# Substitutions at the interface of a nanobody and an anti-sigma factor antagonist

The target is an anti-sigma factor antagonist from Cyanobacteriota. The site comprises its N-terminal strand, a nearby helix and the loop leading into that helix.

Target sequence: MNLTMNFQVTVNIDNEIAAIYLSGELTSNTFSEFQEVIEQVSDVNIQKLYLHMEKLTYMSSAGLRVIIFAKQKMGSQVDIYIIGASEMITDTLKKTGFHHSVILQDSI

The binder is a nanobody (VHH) of 123 residues.

Starting sequence: QVQLVESGGGLAKPGGSLRLSCVATGTIDRIYRMGWYRQAPGKDRELVAEINSRGSTKYADSVKGRFTISRDDAKNAVYLQMSDLKSEDTAVYYCNIRTVDRSPGEITYTLYWGQGTRVTVSS

Predicted starting complex, target first:
């Protein structure tokens, strides 16, 4: 019996749109993979960033800090969309007020 | 599907040694980083050691000079040789493996965690 827990970040960049797909749990043990991808995307000239959270089962404060970092790094000219986040995750964004800095949607 | 199998944990006396092993199965893609973390009761999981695909290593200050990380790419394995064990080394030790898969227009990074192997150091 070997139950391996994973966290996966998939990034696609096309025509000034970046899509990042998160799978698993975004925690203090996994956030660095997401942050590294954010840093790579920030070096490209994009206008929209889609953070797909349909398969994200949990997000800690470490994960939230990476999203805040992304907004700070990319600036006001990049629209950040959070797609398909759970109620637990959207409630966290709303409690911190960060939902004013991103666009929450169920789907594209 | 990737699975991590950790072994080598157990009970040791202060000053003793243990060798932890972690073998990844089911992956052929590039493993660009392998590492060991530990979590003591009531504490956050912390880095112990990591090694990249070029053999460059990084260690927590608390284990420098006592622990050595190594990898065997033919077996997709990472090892932690622990020497001069202290009671504060008591923890569950987790291996992790970071892979990258590159396709045209799409890069996928995957972080895998093992189940952990318990190390207890007591007199």
């Amino acid at each position: 019996m070997n139950l391996t827990m994973n966290f996966q970040v998939t990034v696609n960049i096309d025509n000034e749109i970046a899509a990042i797909y998160l799978s698993g749990e975004l925690t203090s043990n996994t956030f660095s993979e997401f942050q590294e991808v954010i840093e790579q995307v920030s070096d490209v000239n994009i206008q929209k960033l889609y953070l797909h959270m349909e398969k994200l089962t949990y997000m800690s404060s470490a994960g939230l800090r990476v999203i805040i970092f992304a907004k700070q790094k990319m600036g006001s000219q990049v629209d950040i969309y959070i797609i398909g986040a759970s109620e637990m995750i959207t409630d966290t964004l709303k409690k911190t007020g960060f939902h004013h800095s991103v666009i929450l949607q169920d789907s594209i | 599907q990737v699975q991590l199998v950790e072994s080598g944990g157990g009970l040791a006396k202060p000053g003793g040694s243990l060798r932890l092993s972690c073998v990844a199965t089911g992956t052929i893609d590039r493993i660009y980083r392998m590492g060991w973390y530990r979590q003591a009761p009531g504490k956050d999981r912390e880095l112990v050691a990591e090694i990249n695909s070029r053999g460059s290593t990084k260690y927590a200050d608390s284990v420098k000079g006592r622990f050595t990380i190594s990898r065997d790419d033919a077996k997709n394995a990472v090892y932690l040789q622990m020497s001069d064990l202290k009671s504060e080394d008591t923890a569950v030790y987790y291996c992790n493996i970071r892979t990258v898969d590159r396709s045209p227009g799409e890069i996928t990074y995957t972080l895998y965690w093992g189940q952990g192997t318990r190390v207890t150091v007591s007199s």

All structures and effects described here are computed predictions, and none rests on a binding measurement. Residues are numbered sequentially along each chain, not by an antibody scheme.

In the starting model, the binder's third complementarity-determining region (CDR3) and the framework just after it run alongside the target strand. Binder I107, Y109, L111 and W113 form backbone hydrogen bonds with target V11, V9, F7 and M5, respectively, while binder Y32, R33 and R98 face the helix. Each trial makes one substitution in the running best and is compared with it.

## The helix face and the middle of the paired strand

Trial 1 makes R98Q in CDR3, where the arginine hydrogen-bonds to target S32 and lies against target E33, forming a salt bridge with it. For binding to the target, R98Q is predicted to be strongly detrimental. The variant cannot be placed reliably on the target. Glutamine is shorter and uncharged, so the likely cost is the loss of a positive charge beside an acidic helix.

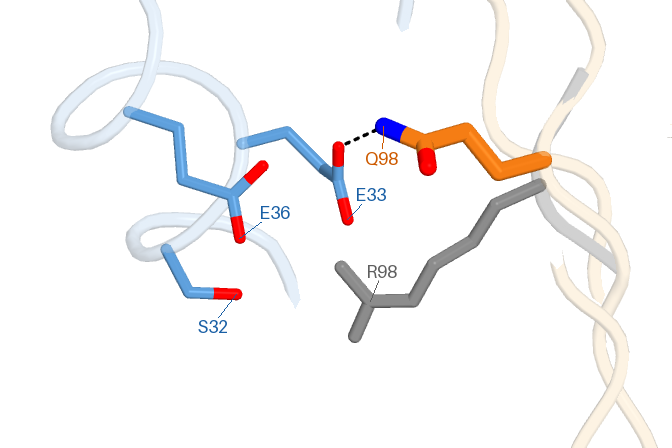
Binder R98Q, with the old side chain in gray, the new one in orange, and target S32, E33 and E36 in blue. The close-ups each come from a single predicted structure, whose polar contacts are dashed; only those that persist from model to model count as bonds in the text.

Trial 2 makes Y109L. Besides its backbone pairing with target V9, this binder tyrosine rests on target V37 and hydrogen-bonds to target Q40. Y109L is likely a major setback. No dependable model of the complex emerges. Leucine remains hydrophobic but lacks the ring and hydroxyl that presumably let tyrosine reach from the strand to the helix.

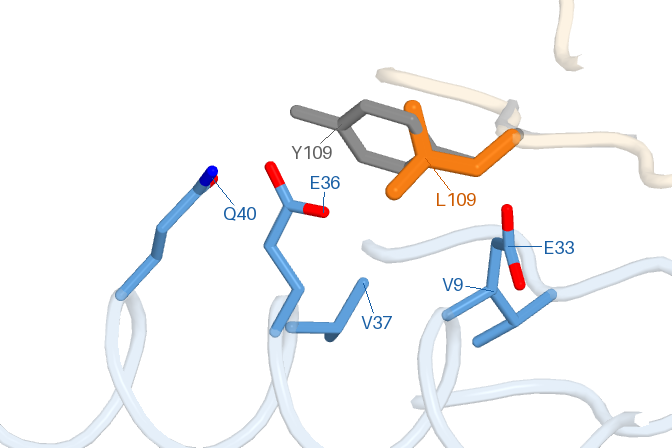
Binder Y109L with target V9, V37 and Q40.

Trial 3 makes L111Y, replacing a leucine that pairs with the backbone of target F7 and touches target T30 and E33. With the running best as reference, predicted affinity decreases. The tyrosine keeps those contacts, packs against target F7, and adds hydrogen bonds to target N6, T30, S32 and E33. These additions do not explain the loss, though fitting a large polar ring here may cost more than the bonds return.

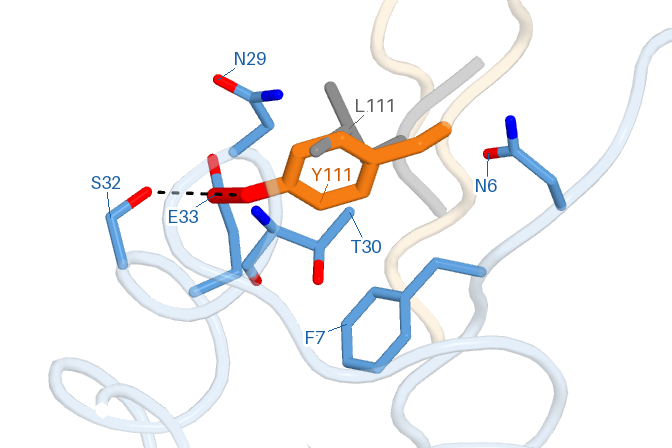
Binder L111Y among target N6, F7, T30, S32 and E33.

Trial 4 makes T108S. The binder threonine lies against target Q8 and T10 and hydrogen-bonds to the latter. The computed verdict is that binding worsens. Serine retains the hydrogen bond and packing at target T10 but loses target Q8, which suggests that the threonine methyl group provides useful contact across the strand.

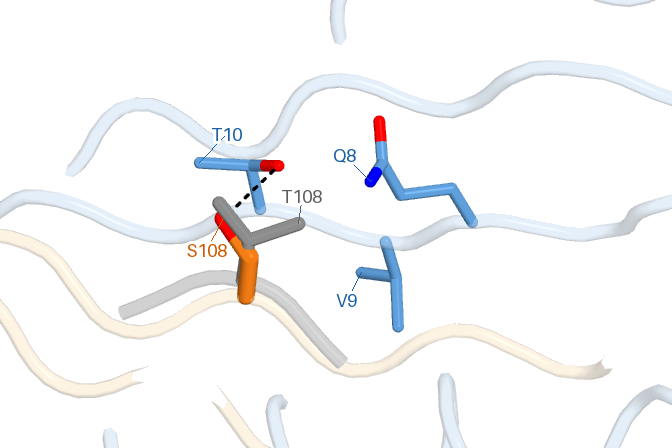
Binder T108S opposite target Q8, V9 and T10.

Trial 5 makes T108H, replacing the same threonine beside target Q8 and T10. The predicted outcome is a large loss of binding. The arrangement of the two chains becomes too uncertain to assign contacts. An imidazole ring probably fits poorly where a small hydroxyl-bearing side chain sits close to the target strand.

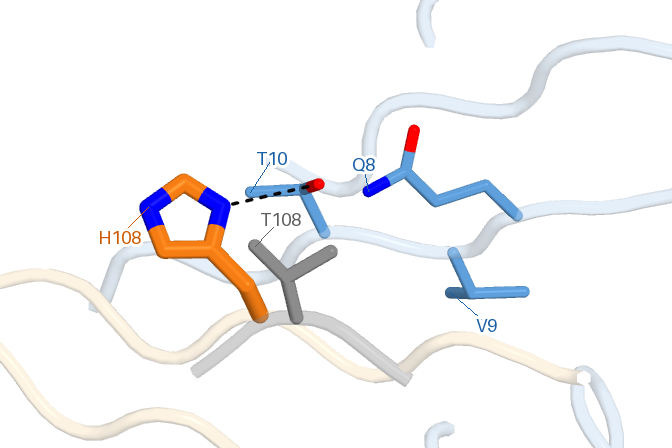
Binder T108H opposite target Q8, V9 and T10.

Trial 6 makes Y109N at the tyrosine that links target V9, V37 and Q40. For binding to the target, the substitution is modelled as highly detrimental. No trustworthy bound structure results. Asparagine can form hydrogen bonds, but it is probably too short to reach target Q40 and offers little nonpolar surface to target V37.

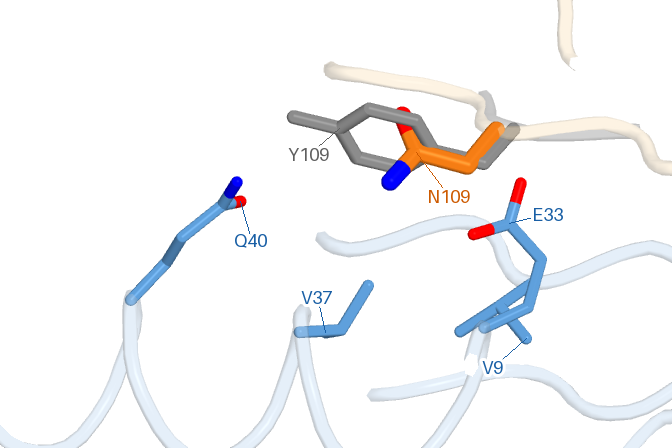
Binder Y109N with target V9, E33, V37 and Q40.

Trial 7 makes L111M at the leucine that pairs with target F7 and contacts target T30 and E33. L111M is likely an improvement, and it is carried forward. Methionine keeps the pairing and the contact with target T30 but no longer touches target E33, while binder Q115 gains contact with target N2. A slimmer nonpolar side chain may sit more easily where the loop meets the helix.

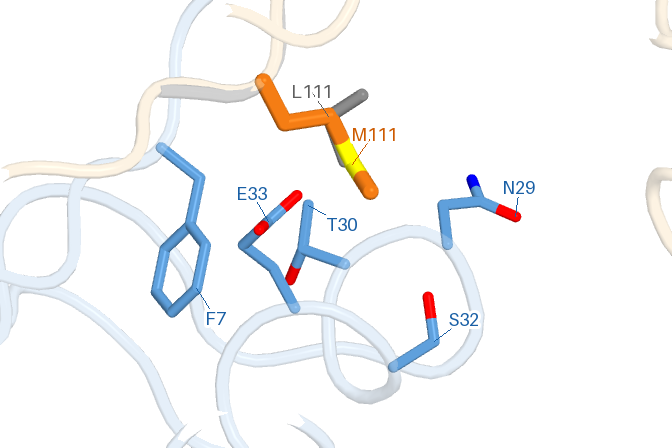
Binder L111M near target F7, T30 and E33.

Trial 8 makes Y109D. In the new running best, the tyrosine touches target E33 as well as V9, V37 and Q40. Predicted affinity for the target decreases sharply following this substitution. The variant has no reliable binding geometry. Aspartate removes the ring and would bring a negative charge near target E33 and E36, both plausible penalties.

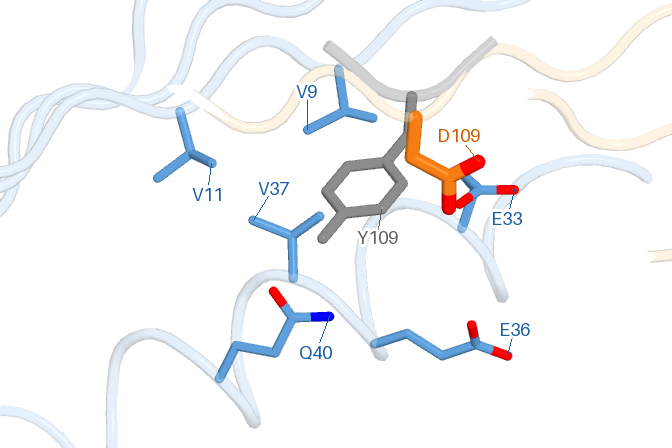
Binder Y109D, laid onto the earlier design's pose, with target V9, E33, E36, V37 and Q40.

## The C-terminal end of the target strand

Trial 9 makes I107L. The only contact identified for this binder isoleucine is its backbone pairing with target V11. The computed verdict is improved binding, and I107L joins L111M in the running best. Leucine keeps the pairing, while binder R98 loses its salt bridge to target E33. The contacts do not account for the gain, although moving the side-chain branch away from the backbone may ease the local fit.

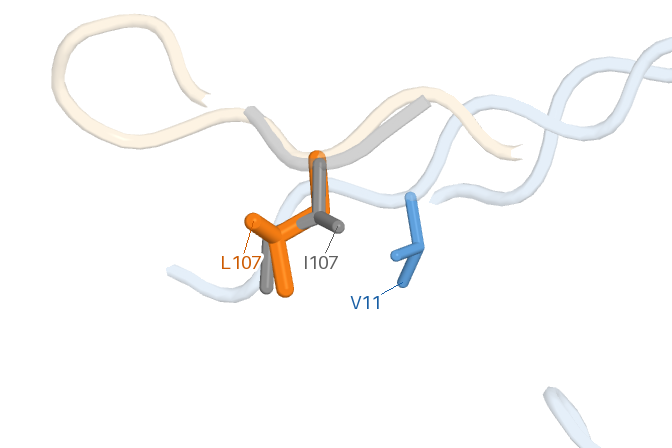
Binder I107L beside target V11.

Trial 10 makes E106T, replacing a glutamate that lies against target T10. The predicted outcome is a loss of binding. Threonine gives up that contact and hydrogen-bonds to target N12 instead. The new bond apparently does not compensate for losing the reach or charge of glutamate.

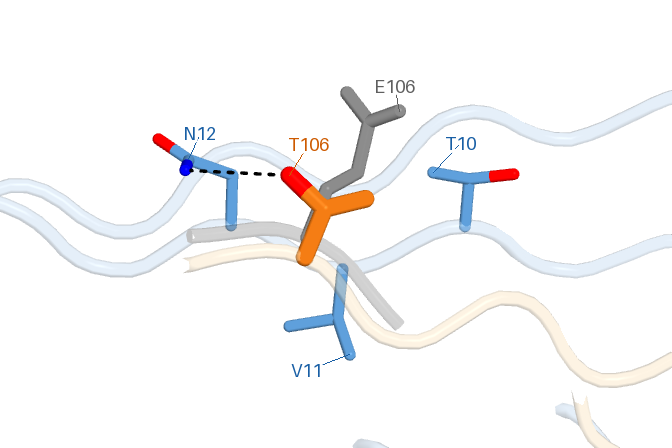
Binder E106T with target T10, V11 and N12.

Trial 11 makes L107G, removing the side chain from the residue paired with target V11. For binding to the target, L107G is predicted to be strongly detrimental. The pairing survives, but the hydrogen bonds from binder L4 to target T4 and from binder G105 to target N12 disappear. Binder R98 and M111 regain their contacts with target E33, and binder Y109 touches target V11. Glycine favors strands poorly, so its flexibility may loosen the paired segment despite these additions.

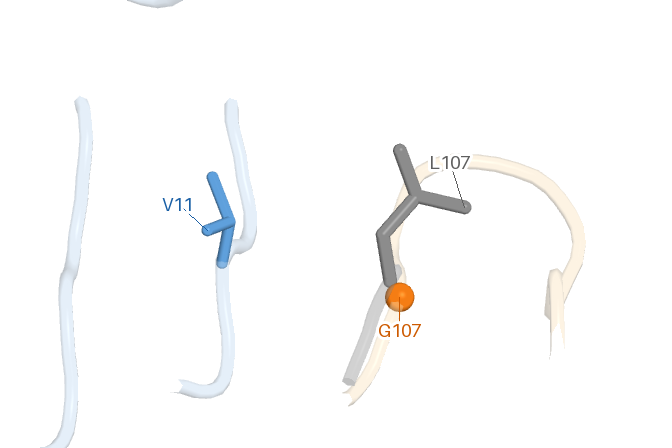
Binder L107G beside target V11.

Trial 12 makes L107M at the same leucine, whose backbone bonds to target V11. L107M is likely an improvement, and the running best now carries methionine at both 107 and 111. The contacts are unchanged and leave the gain unexplained. One possibility is that an unbranched side chain of moderate size supports the strand while adapting to its surroundings.

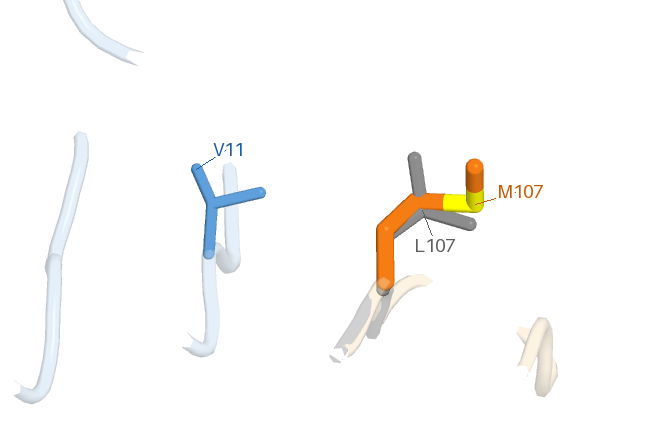
Binder L107M beside target V11.

## The target's N-terminus, loop and helix

Trial 13 makes M111V, replacing the methionine that pairs with target F7 and rests on target T30. Predicted affinity is about maintained, and the running best keeps methionine. Valine preserves both contacts and adds packing against target F7 and E33. Elsewhere, binder Y32 gains packing with target E33, binder Y37 meets target N29, and binder R45 trades packing for a hydrogen bond at N29. Binder R33 loses its salt bridge to target E36, and binder R98 its bond to target S32. These changes may roughly cancel.

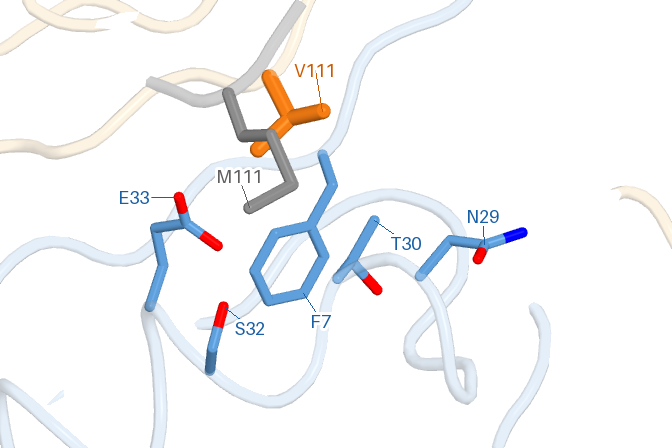
Binder M111V near target F7, N29, T30 and E33.

Trial 14 makes Y112N. This binder tyrosine lies across target T4 and N6. The computed verdict is that binding worsens greatly. Asparagine only grazes target N6, and binder L4 loses its hydrogen bond to target T4, although binder M111 picks up target E33. The broad ring probably holds this end of the strand in a way that a small amide cannot.

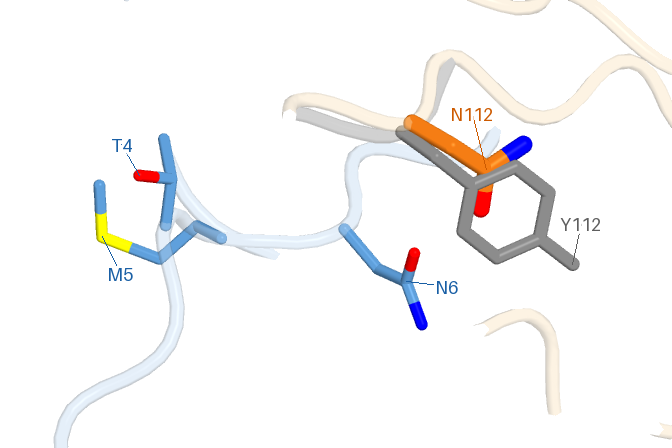
Binder Y112N with target T4, M5 and N6.

Trial 15 makes R98I. In the running best, the arginine hydrogen-bonds to target S32 and forms its salt bridge with target E36. The predicted outcome is a large loss of binding. Isoleucine only packs against target E33. Binder Y32 shifts its hydrogen bond from target E33 to E36, and binder R33 gains a salt bridge to target E33. The backbone bonds from binder L4 and W113 to target T4 and M5 are lost. As with glutamine, the result suggests that the acidic helix favors a long, positively charged partner.

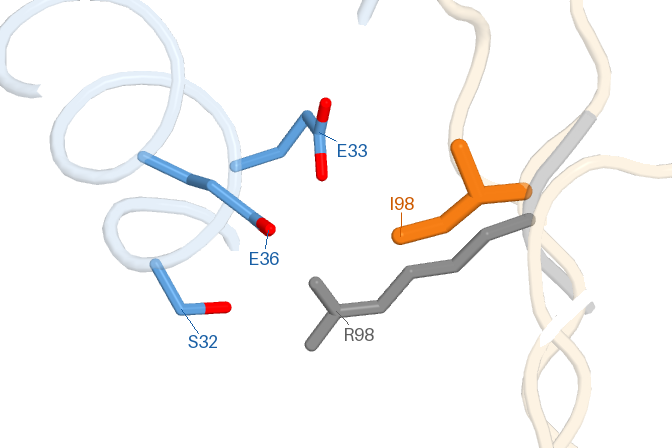
Binder R98I facing target S32, E33 and E36.

## The CDR3 tip and the adjoining strand

Trial 16 makes G105N at a glycine whose backbone hydrogen-bonds to target N12. For binding to the target, G105N is predicted to be neutral, and glycine stays in the running best. Asparagine makes the same backbone bond and adds no contact, so the position appears to have room for a modest side chain without benefiting from it.

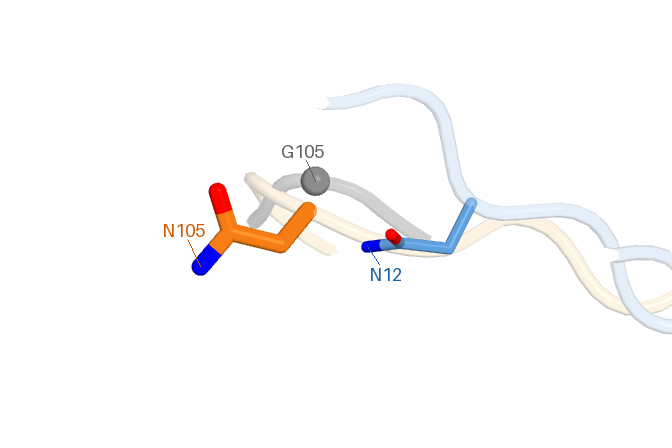
Binder G105N next to target N12.

Trial 17 makes G105Y at the same glycine, bonded to target N12. G105Y is likely a setback. The backbone bond persists, so the contacts offer no direct explanation. A bulky ring that finds no partner on the target may be harder for the loop to accommodate than asparagine.

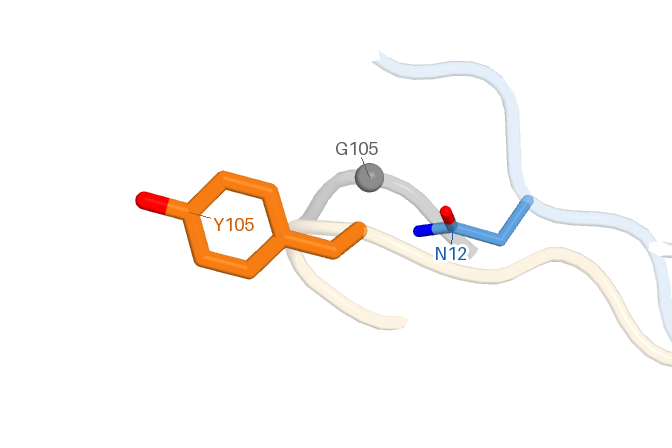
Binder G105Y next to target N12.

Trial 18 makes Y109M, replacing the tyrosine that pairs with target V9, lies against target E33 and V37, and bonds to target Q40. Relative to the running best, predicted affinity decreases steeply. The binder's position on the target is left unresolved. Together with leucine, asparagine and aspartate, methionine suggests that neither hydrophobicity nor polarity alone replaces a ring tipped with a hydroxyl.

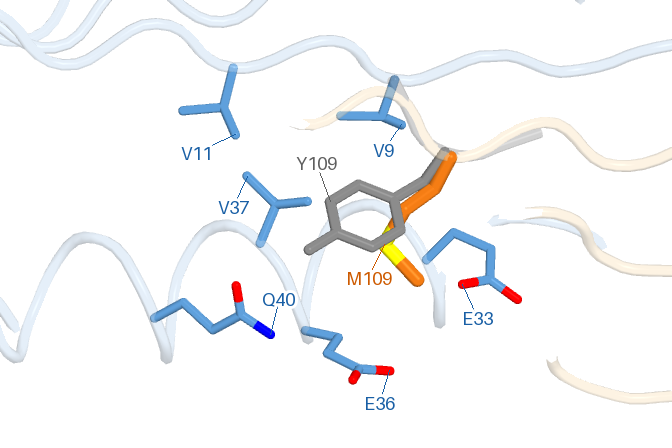
Binder Y109M with target V9, E33, V37 and Q40.

Trial 19 makes M107W at the methionine paired with target V11. The computed verdict is much weaker binding. Tryptophan keeps the backbone pairing, and no change in contacts explains the drop. Its large, rigid ring may exceed what this position can accommodate.

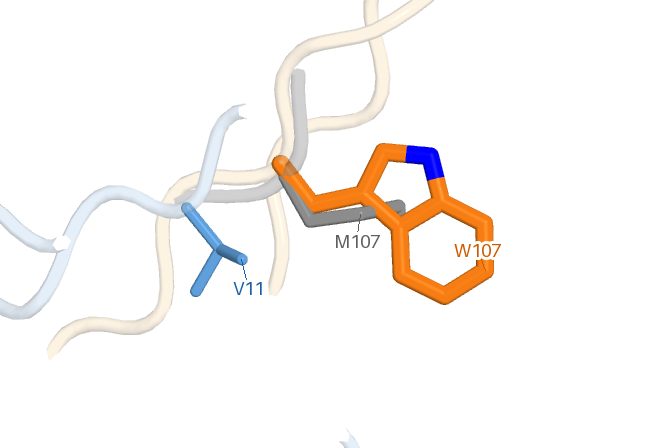
Binder M107W beside target V11.

## The complete interface

The overall best is the design from trial 12, which differs from the start by I107M+L111M. It is predicted to bind far better than the starting design, and its interface is modelled with confidence. The gain accumulates through L111M, I107L and L107M, each favorable in its own trial.

Final sequence: QVQLVESGGGLAKPGGSLRLSCVATGTIDRIYRMGWYRQAPGKDRELVAEINSRGSTKYADSVKGRFTISRDDAKNAVYLQMSDLKSEDTAVYYCNIRTVDRSPGEMTYTMYWGQGTRVTVSS

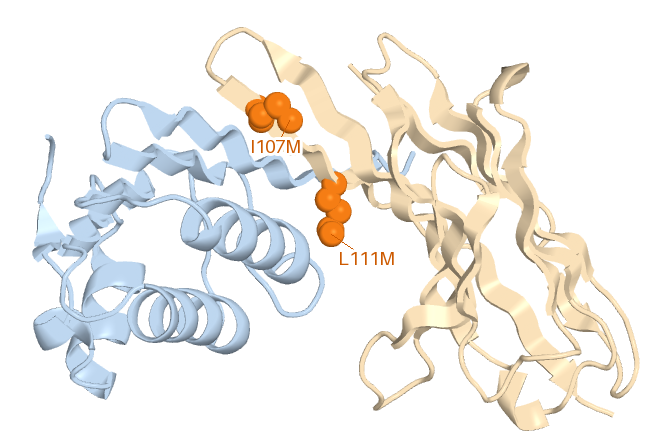
The whole final complex, with the target in pale blue, the binder in pale orange, and the side chains introduced by I107M+L111M as orange spheres.

The predictions favor a binder that pairs with the target's N-terminal strand through the backbones of binder positions 107, 109, 111 and 113, while also holding the adjacent helix. The helix contact appears to depend on binder Y109, which reaches target V37 and Q40, and on binder R98, whose charge complements target E33 and E36. Every replacement tried at either position brings a large predicted loss.

Along the strand, the predictions favor the broad ring of binder Y112 over a small amide, threonine at 108 over serine or histidine, and glutamate at 106 over threonine. Binder positions 107 and 111 suit medium-sized nonpolar side chains, with methionine the best of those tried at 107 and methionine or valine at 111. Binder position 105 accepts glycine or asparagine. The predictions argue against glycine at 107 and against introducing rings at 105, 107, 108 or 111, even where a ring adds hydrogen bonds.